# Side-chain swaps in a nanobody modelled against a HicB family antitoxin

The target was a bacterial HicB family antitoxin from a type II toxin-antitoxin system, possibly a single domain of the full protein. The site comprised a surface of beta strands, the adjoining loops and part of a helix. The binder was a 112-residue nanobody (VHH), numbered here sequentially, as is the target, rather than by an antibody scheme.

Target sequence: MKRFLVIIEQGKDNFSAYAPDLPGCVATGATYDDTLATMYEAIEFHLEAMIEDGEEIPSSPFSMTAYLAVPEPALRKAA

Starting nanobody sequence: EVQLVESGGGLVQAGGSLRLSCVASGITSISKQMAWYRQPPGNERDWVATILDDFTHYADSVKGRFTVSRDNAKNTLYLQMNSLEPEDTATYYCWDYNRRIWGQGTLVTVSS

Structure prediction before any mutation:
Amino acid sequence: MKRFLVIIEQGKDNFSAYAPDLPGCVATGATYDDTLATMYEAIEFHLEAMIEDGEEIPSSPFSMTAYLAVPEPALRKAA
Amino acid sequence: EVQLVESGGGLVQAGGSLRLSCVASGITSISKQMAWYRQPPGNERDWVATILDDFTHYADSVKGRFTVSRDNAKNTLYLQMNSLEPEDTATYYCWDYNRRIWGQGTLVTVSS
């Protein structure tokens, strides 16, 4: 089992996904869940193509994400 | 027989622009997911840009300078390359993701 970080972004009418460790591997979908499921299949397809081309599958030693909540800076409208 | 044929390559000075085309024949439409790759002389093939429907994604080295687009009516994939640098010198290939077919390549040479 290999793990790949997936970044999912919301657009106007859909979602998109990419994996930083698999350049060119992308997916879209109507919902977050559809996009994630499609991305899983896209990664499998991408890895098969890499193996066919004799490429090594990248190691992803650590991929960690976090959201930090910070106060809005002083660019707020002054009182 | 399904074939992808790139064109528009050539010699250009640094800072210049080129527009590459990739025309598909032998099929009714190119795949929804198409990509551009490039192979610098003596190096491995590198990913440049991907288009999936309206979604585009770029390698960091070309972001802001290159634009991938498509014309489905013409079965054509485009790569607009602006602000070219000598490091962009390579043979450029289009890739049909689902069919796993490569084009023949078009050479781009960027002189200093």

All structures and outcomes came from computational prediction, and none was confirmed by experiment.

In the starting model, the binder's CDR2 residues T50, L52, F55 and H57 lay across the target's strands. Framework W47 rested on the target's P23–G24 loop, while Y97 and R100 of CDR3 met the helix around target F45. Each trial made one swap in the current lead, which at first was the starting design.

## CDR2 on the target's strands

Trial 1 made the swap T50->S in CDR2, where the threonine had packed against target V26. With serine, predicted binding came out weaker than for the current lead. The variant could not be placed on the target with confidence. Serine keeps the hydroxyl but lacks the methyl group, which may have supplied a useful nonpolar contact with the valine.

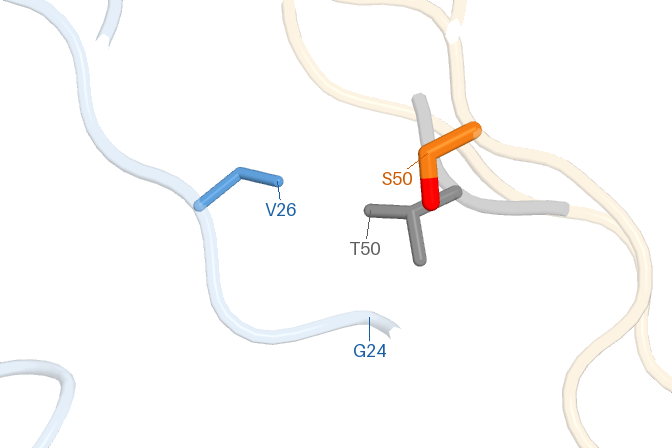
Binder swap T50->S near target G24 and V26, with the old side chain in gray, the new one in orange and target residues in blue. Only one of the repeated predictions is pictured each time, with dashes for its possible hydrogen bonds; the text counts only contacts that most of the models share.

Trial 2 tested H57->N, replacing a CDR2 histidine that lay against target Y18. The predicted verdict was a loss. No dependable binding geometry emerged. Asparagine can mimic some of histidine's hydrogen bonding, but it is shorter and has no ring, so it probably offered the tyrosine a poorer packing partner.

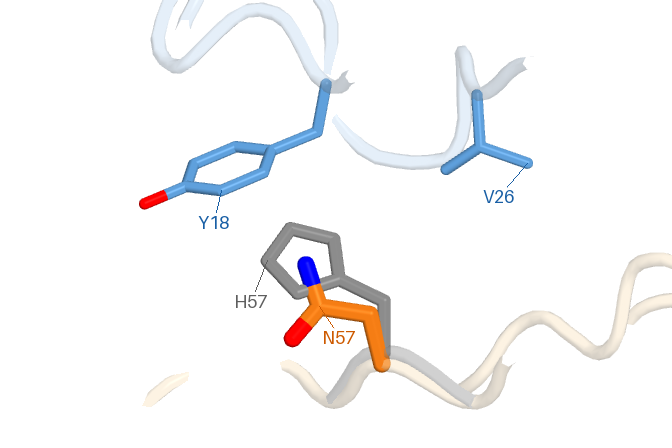
Binder swap H57->N, overlaid on the current lead's pose, with target Y18 and V26.

Trial 3 introduced L52->I at a CDR2 leucine that contacted target V26, A27 and T28. In terms of predicted binding, the swap left the binder on par with the current lead, which was retained. Isoleucine touched the same residues, but the nanobody shifted. Binder D53 gained packing and a hydrogen bond with target T28, while binder T50 and F55 left target V26 and binder Y97 lost its hydrogen bond to the backbone of target A42. Binder E44 also approached the like-charged target E55. These changes appeared roughly to cancel.

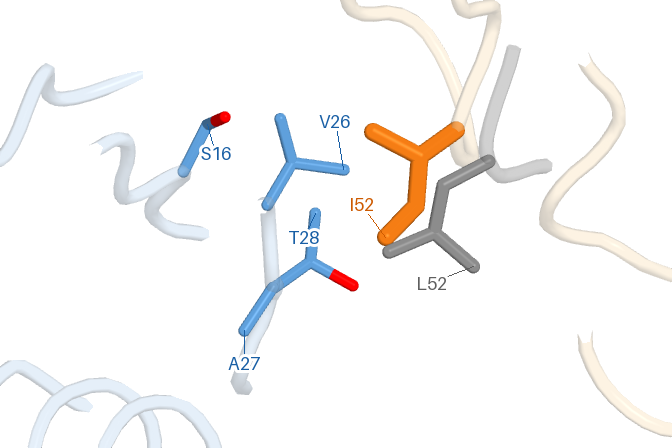
Binder swap L52->I with target S16, V26, A27 and T28.

Trial 4 placed a large aromatic group at the threonine beside target V26, through T50->W. Modelled binding came out weaker than for the current lead, and the position of the variant was uncertain. Tryptophan may have been too bulky for the space. Taken with the serine result, this suggested that threonine was close to the size this position accommodated in the starting pose.

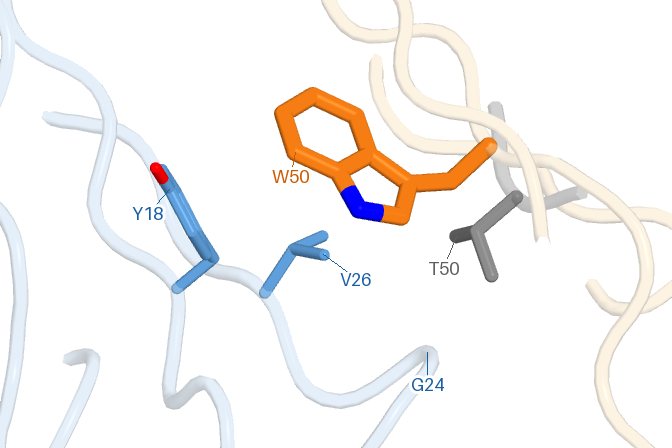
Binder swap T50->W with target Y18, G24 and V26.

## The CDR loops around the site

Trial 5 examined Y97->M in CDR3. The tyrosine had packed on target F45 and formed a hydrogen bond to the backbone of target A42. The computed result was a loss, with no reliable placement of the variant. Methionine is hydrophobic but flexible, and it lacks both the hydroxyl and the ring. Either might have helped to seat CDR3 against the helix.

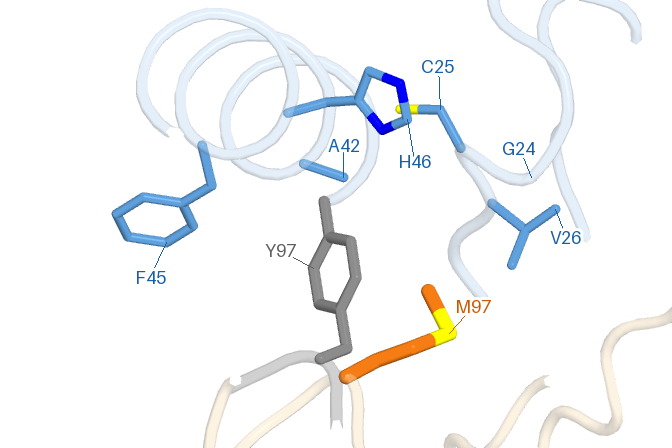
Binder swap Y97->M with target residues including A42, F45 and H46.

Trial 6 made the CDR2 swap F55->L, at a phenylalanine that covered target S16, V26 and T28. As a binder of the target, the variant was predicted to be inferior to the current lead. Its orientation remained unresolved. Leucine preserves hydrophobicity, so the likelier deficit was shape, since a small branched side chain covers less of a strand surface than a flat ring does.

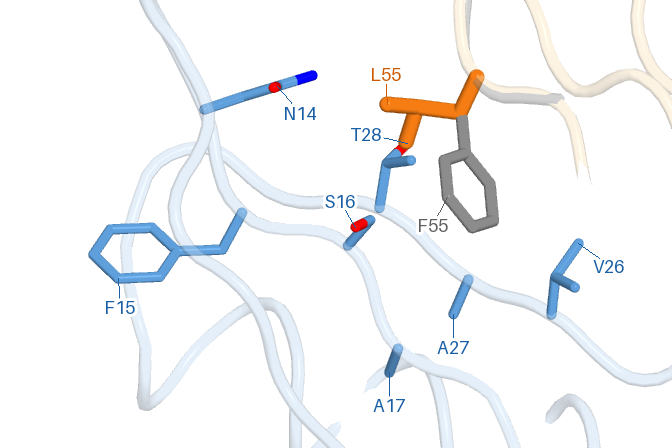
Binder swap F55->L, overlaid on the current lead's pose, with target residues including S16, V26 and T28.

Trial 7 tested Q33->P in CDR1, where the glutamine only grazed target G24 and V26. With proline, binding was expected to be weaker than for the current lead, and no convincing complex was obtained. Such faint contacts did not explain the result. Proline restricts the backbone and removes its amide hydrogen, so it may have disturbed the nanobody's local structure.

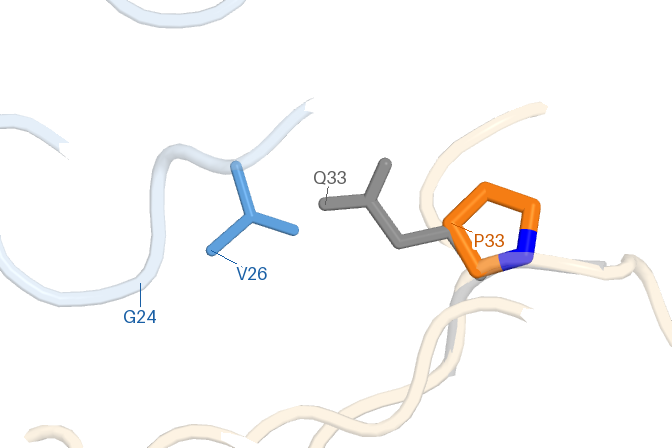
Binder swap Q33->P, overlaid on the current lead's pose, with target G24 and V26.

## Position 52 over target V26 and T28

Trial 8 shortened the leucine that lay on target V26, A27 and T28, through L52->A. The predicted verdict was a gain, and the variant became the current lead. Alanine made only marginal contact with target V26 and T28, and the pose shifted. Binder Q33 now formed a hydrogen bond to the backbone of target V26, binder D53 formed one to target T28, and binder F55 reached target E9.

In exchange, binder F55 left target V26, binder Y97 lost its hydrogen bond to target A42, and binder R100 lost a salt bridge with target E48. The benefit was probably indirect, with the smaller side chain letting neighbouring residues settle more favorably on the strands.

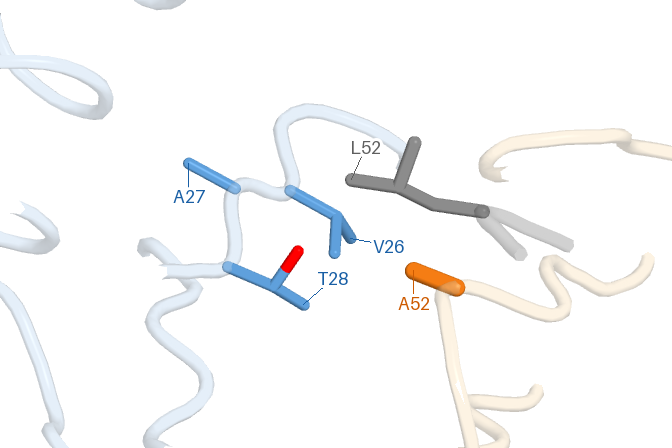
Binder swap L52->A with target V26, A27 and T28.

Trial 9 applied A52->Y to the new lead, replacing the alanine that brushed target V26 and T28. In terms of modelled binding, the swap made the binder far inferior to the current lead. The variant had no well-defined position on the target. Leucine and isoleucine had been accommodated here, but a long, rigid ring presumably could not fit without pushing CDR2 away from the strands.

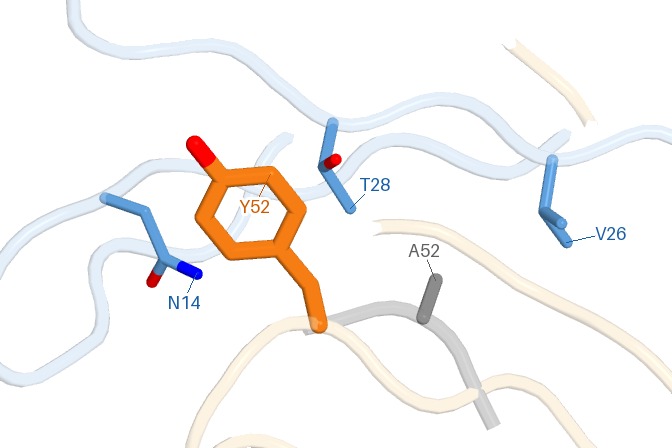
Binder swap A52->Y with target N14, V26 and T28.

## Positions 55 and 57 on the strand surface

Trial 10 tested H57->Q. In the current lead, the histidine formed a hydrogen bond to target S16 and packed on target Y18 and V26. With glutamine, computed binding came out far weaker, and the complex could not be modelled reliably. Both amides had now lost ground at this position, which suggested that hydrogen-bonding capacity could not substitute for a ring.

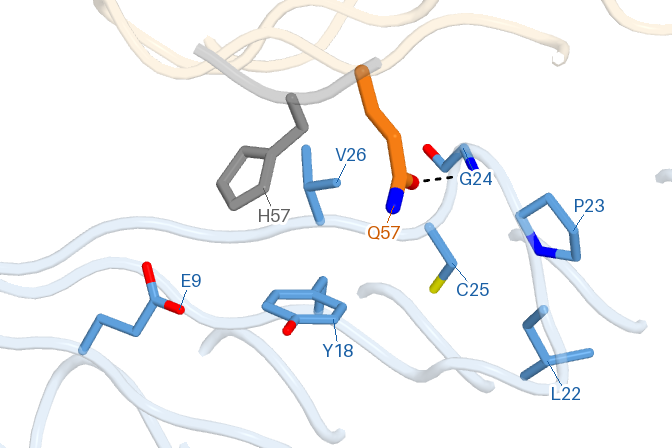
Binder swap H57->Q with target residues including E9, Y18 and V26.

Trial 11 introduced F55->E. The phenylalanine now spanned target E9, Q10, G11, N14, F15 and S16, along a pair of strands and the turn between them. The predicted outcome was a large loss, and no trustworthy pose was found. Glutamate removed the ring and brought a negative charge toward target E9. Repulsion may have added to the cost, although the earlier leucine result indicated that losing the ring was harmful even without a charge.

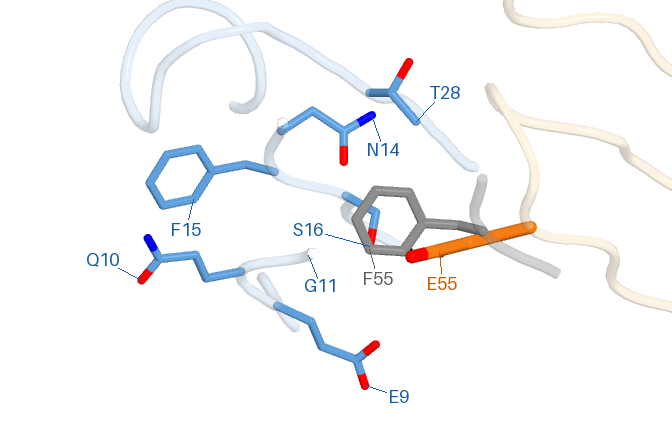
Binder swap F55->E with target residues including E9, N14, F15 and S16.

Trial 12 made the swap H57->F at the histidine that bonded to target S16 and lay on target Y18 and V26. The variant was predicted to be a better binder than the current lead and replaced it, carrying A52 and F57 forward. Phenylalanine packed on all three residues but could not form the hydrogen bond. Binder Q33 also lost its bond to target V26, and binder F55 withdrew from target E9 and Q10. A gain despite these losses suggested that nonpolar ring packing against the tyrosine and valine mattered more than the polar contacts.

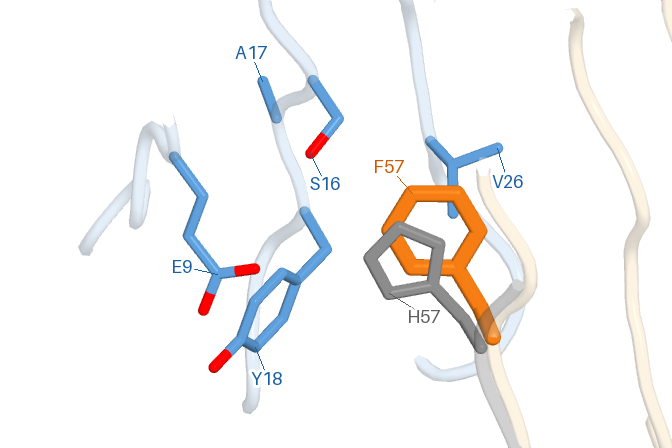
Binder swap H57->F with target residues including S16, Y18 and V26.

## CDR2 beside T28 and CDR3 beside F45

Trial 13 repeated A52->Y with F57 in place, the alanine still making light contact with target V26 and T28. With tyrosine, predicted binding came out far weaker than for the current lead. The variant again lacked a credible placement, so the apparent size limit at position 52 held with either residue at position 57.

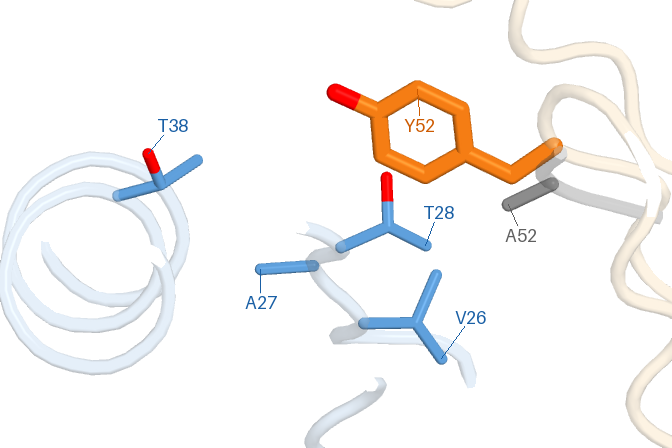
Binder swap A52->Y with target V26, A27, T28 and T38.

Trial 14 revisited Y97->M, now that the tyrosine packed on target F45 without a hydrogen bond to target A42. The modelled verdict was a loss. Methionine kept the contact with target F45, and binder Q33 gained packing on target V26. Because no hydrogen bond was at stake this time, the ring itself seemed to be the better partner for the target's phenylalanine.

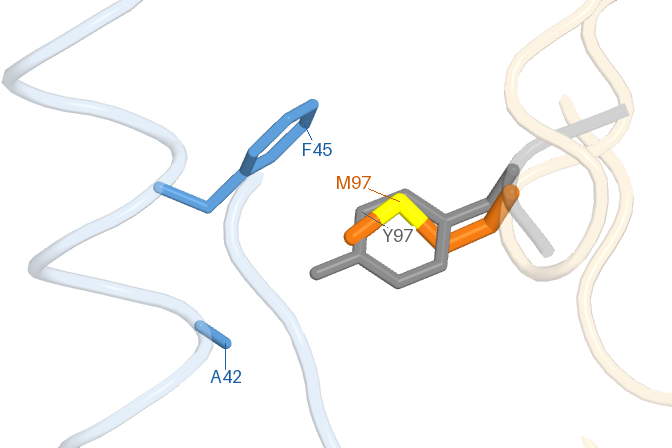
Binder swap Y97->M with target A42 and F45.

## Position 55 at the target's strand turn

Trial 15 tested F55->M, with the phenylalanine lying on target G11, N14, F15, S16 and T28. In terms of expected binding, the swap made the binder far inferior to the current lead. The model did not settle on a reliable arrangement. Methionine approaches phenylalanine in size, but its flexible chain probably could not reproduce a broad, flat contact.

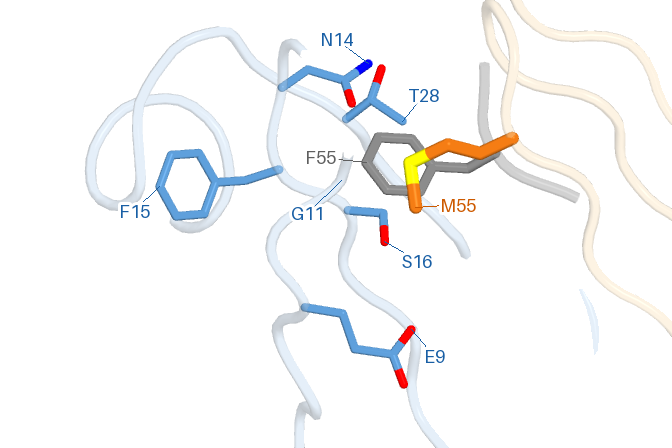
Binder swap F55->M with target residues including G11, N14, S16 and T28.

Trial 16 enlarged the ring on that same patch, through F55->W. With tryptophan, predicted binding came out stronger, and this variant became the current lead. Tryptophan kept all of the phenylalanine's contacts, extended to target E9 and Q10, and formed a hydrogen bond to target N14. The larger ring system likely covered the patch more completely, and the polar bond may have helped to orient it.

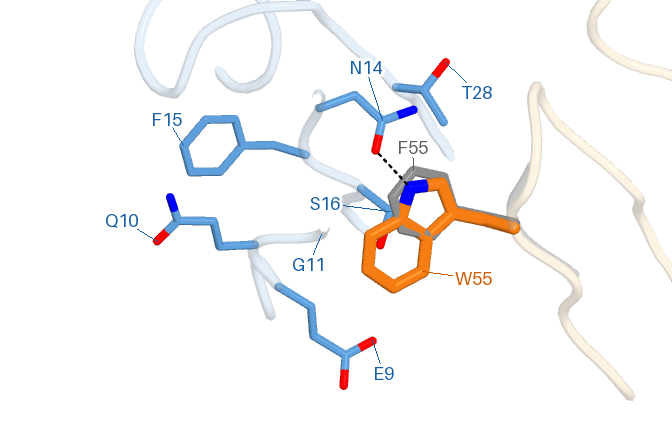
Binder swap F55->W with target E9, Q10, G11, N14, F15, S16 and T28.

Trial 17 made the swap W55->T, replacing the tryptophan that stretched from target E9 to T28 and bonded to target N14. The computed verdict was a large loss. Threonine also formed a hydrogen bond to target N14, but it packed only on target T28. Binder D53 lost its packing on target T28, binder D54 lost its bond to target N14, and binder F57 exchanged contact with target Y18 for T28. The hydrogen bond alone thus appeared insufficient, and the ring may also have held its neighbours in place.

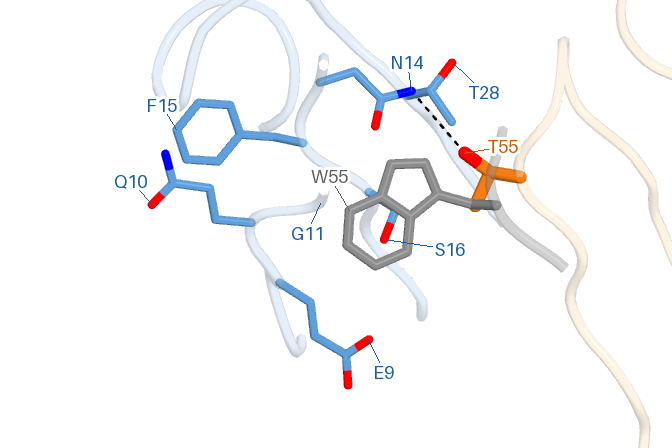
Binder swap W55->T with target residues including N14, S16 and T28.

## The overall interface

The best design was that of trial 16, combining L52->A, H57->F and F55->W. It was predicted to bind far better than the starting design, although confidence in its modelled interface was only moderate.

Final nanobody sequence: EVQLVESGGGLVQAGGSLRLSCVASGITSISKQMAWYRQPPGNERDWVATIADDWTFYADSVKGRFTVSRDNAKNTLYLQMNSLEPEDTATYYCWDYNRRIWGQGTLVTVSS

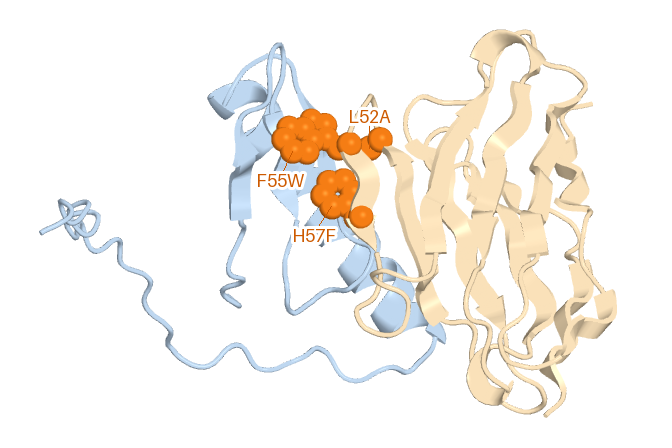
The whole final complex, with the target in pale blue, the binder in pale orange and the side chains that differ from the start as orange spheres.

## What the target wants from a binder

The predictions favored an interface carried by aromatic rings in CDR2. Binder position 55 did best with tryptophan, spread over the target's E9–G11 and N14–S16 segments and T28. Position 57 did best with phenylalanine against target S16, Y18 and V26. Position 52 was best kept small, as alanine, apparently to let the surrounding residues seat themselves. In CDR3, tyrosine was preferred to methionine at position 97, against target F45.

Binder D53 and D54 added hydrogen bonds to target T28 and N14, respectively, while binder W47 lay on target P23 and G24 and binder R100 on target F45. None of these four was varied, so their importance remained untested, as did the cost of binder E44 lying near the like-charged target E55.

The predictions argued against non-aromatic residues at position 55, amides at 57 and tyrosine at 52. In the starting design, they also disfavored proline at 33 and either serine or tryptophan in place of T50. Overall, they favored broad ring packing on the target's strands, even where some hydrogen bonds were given up.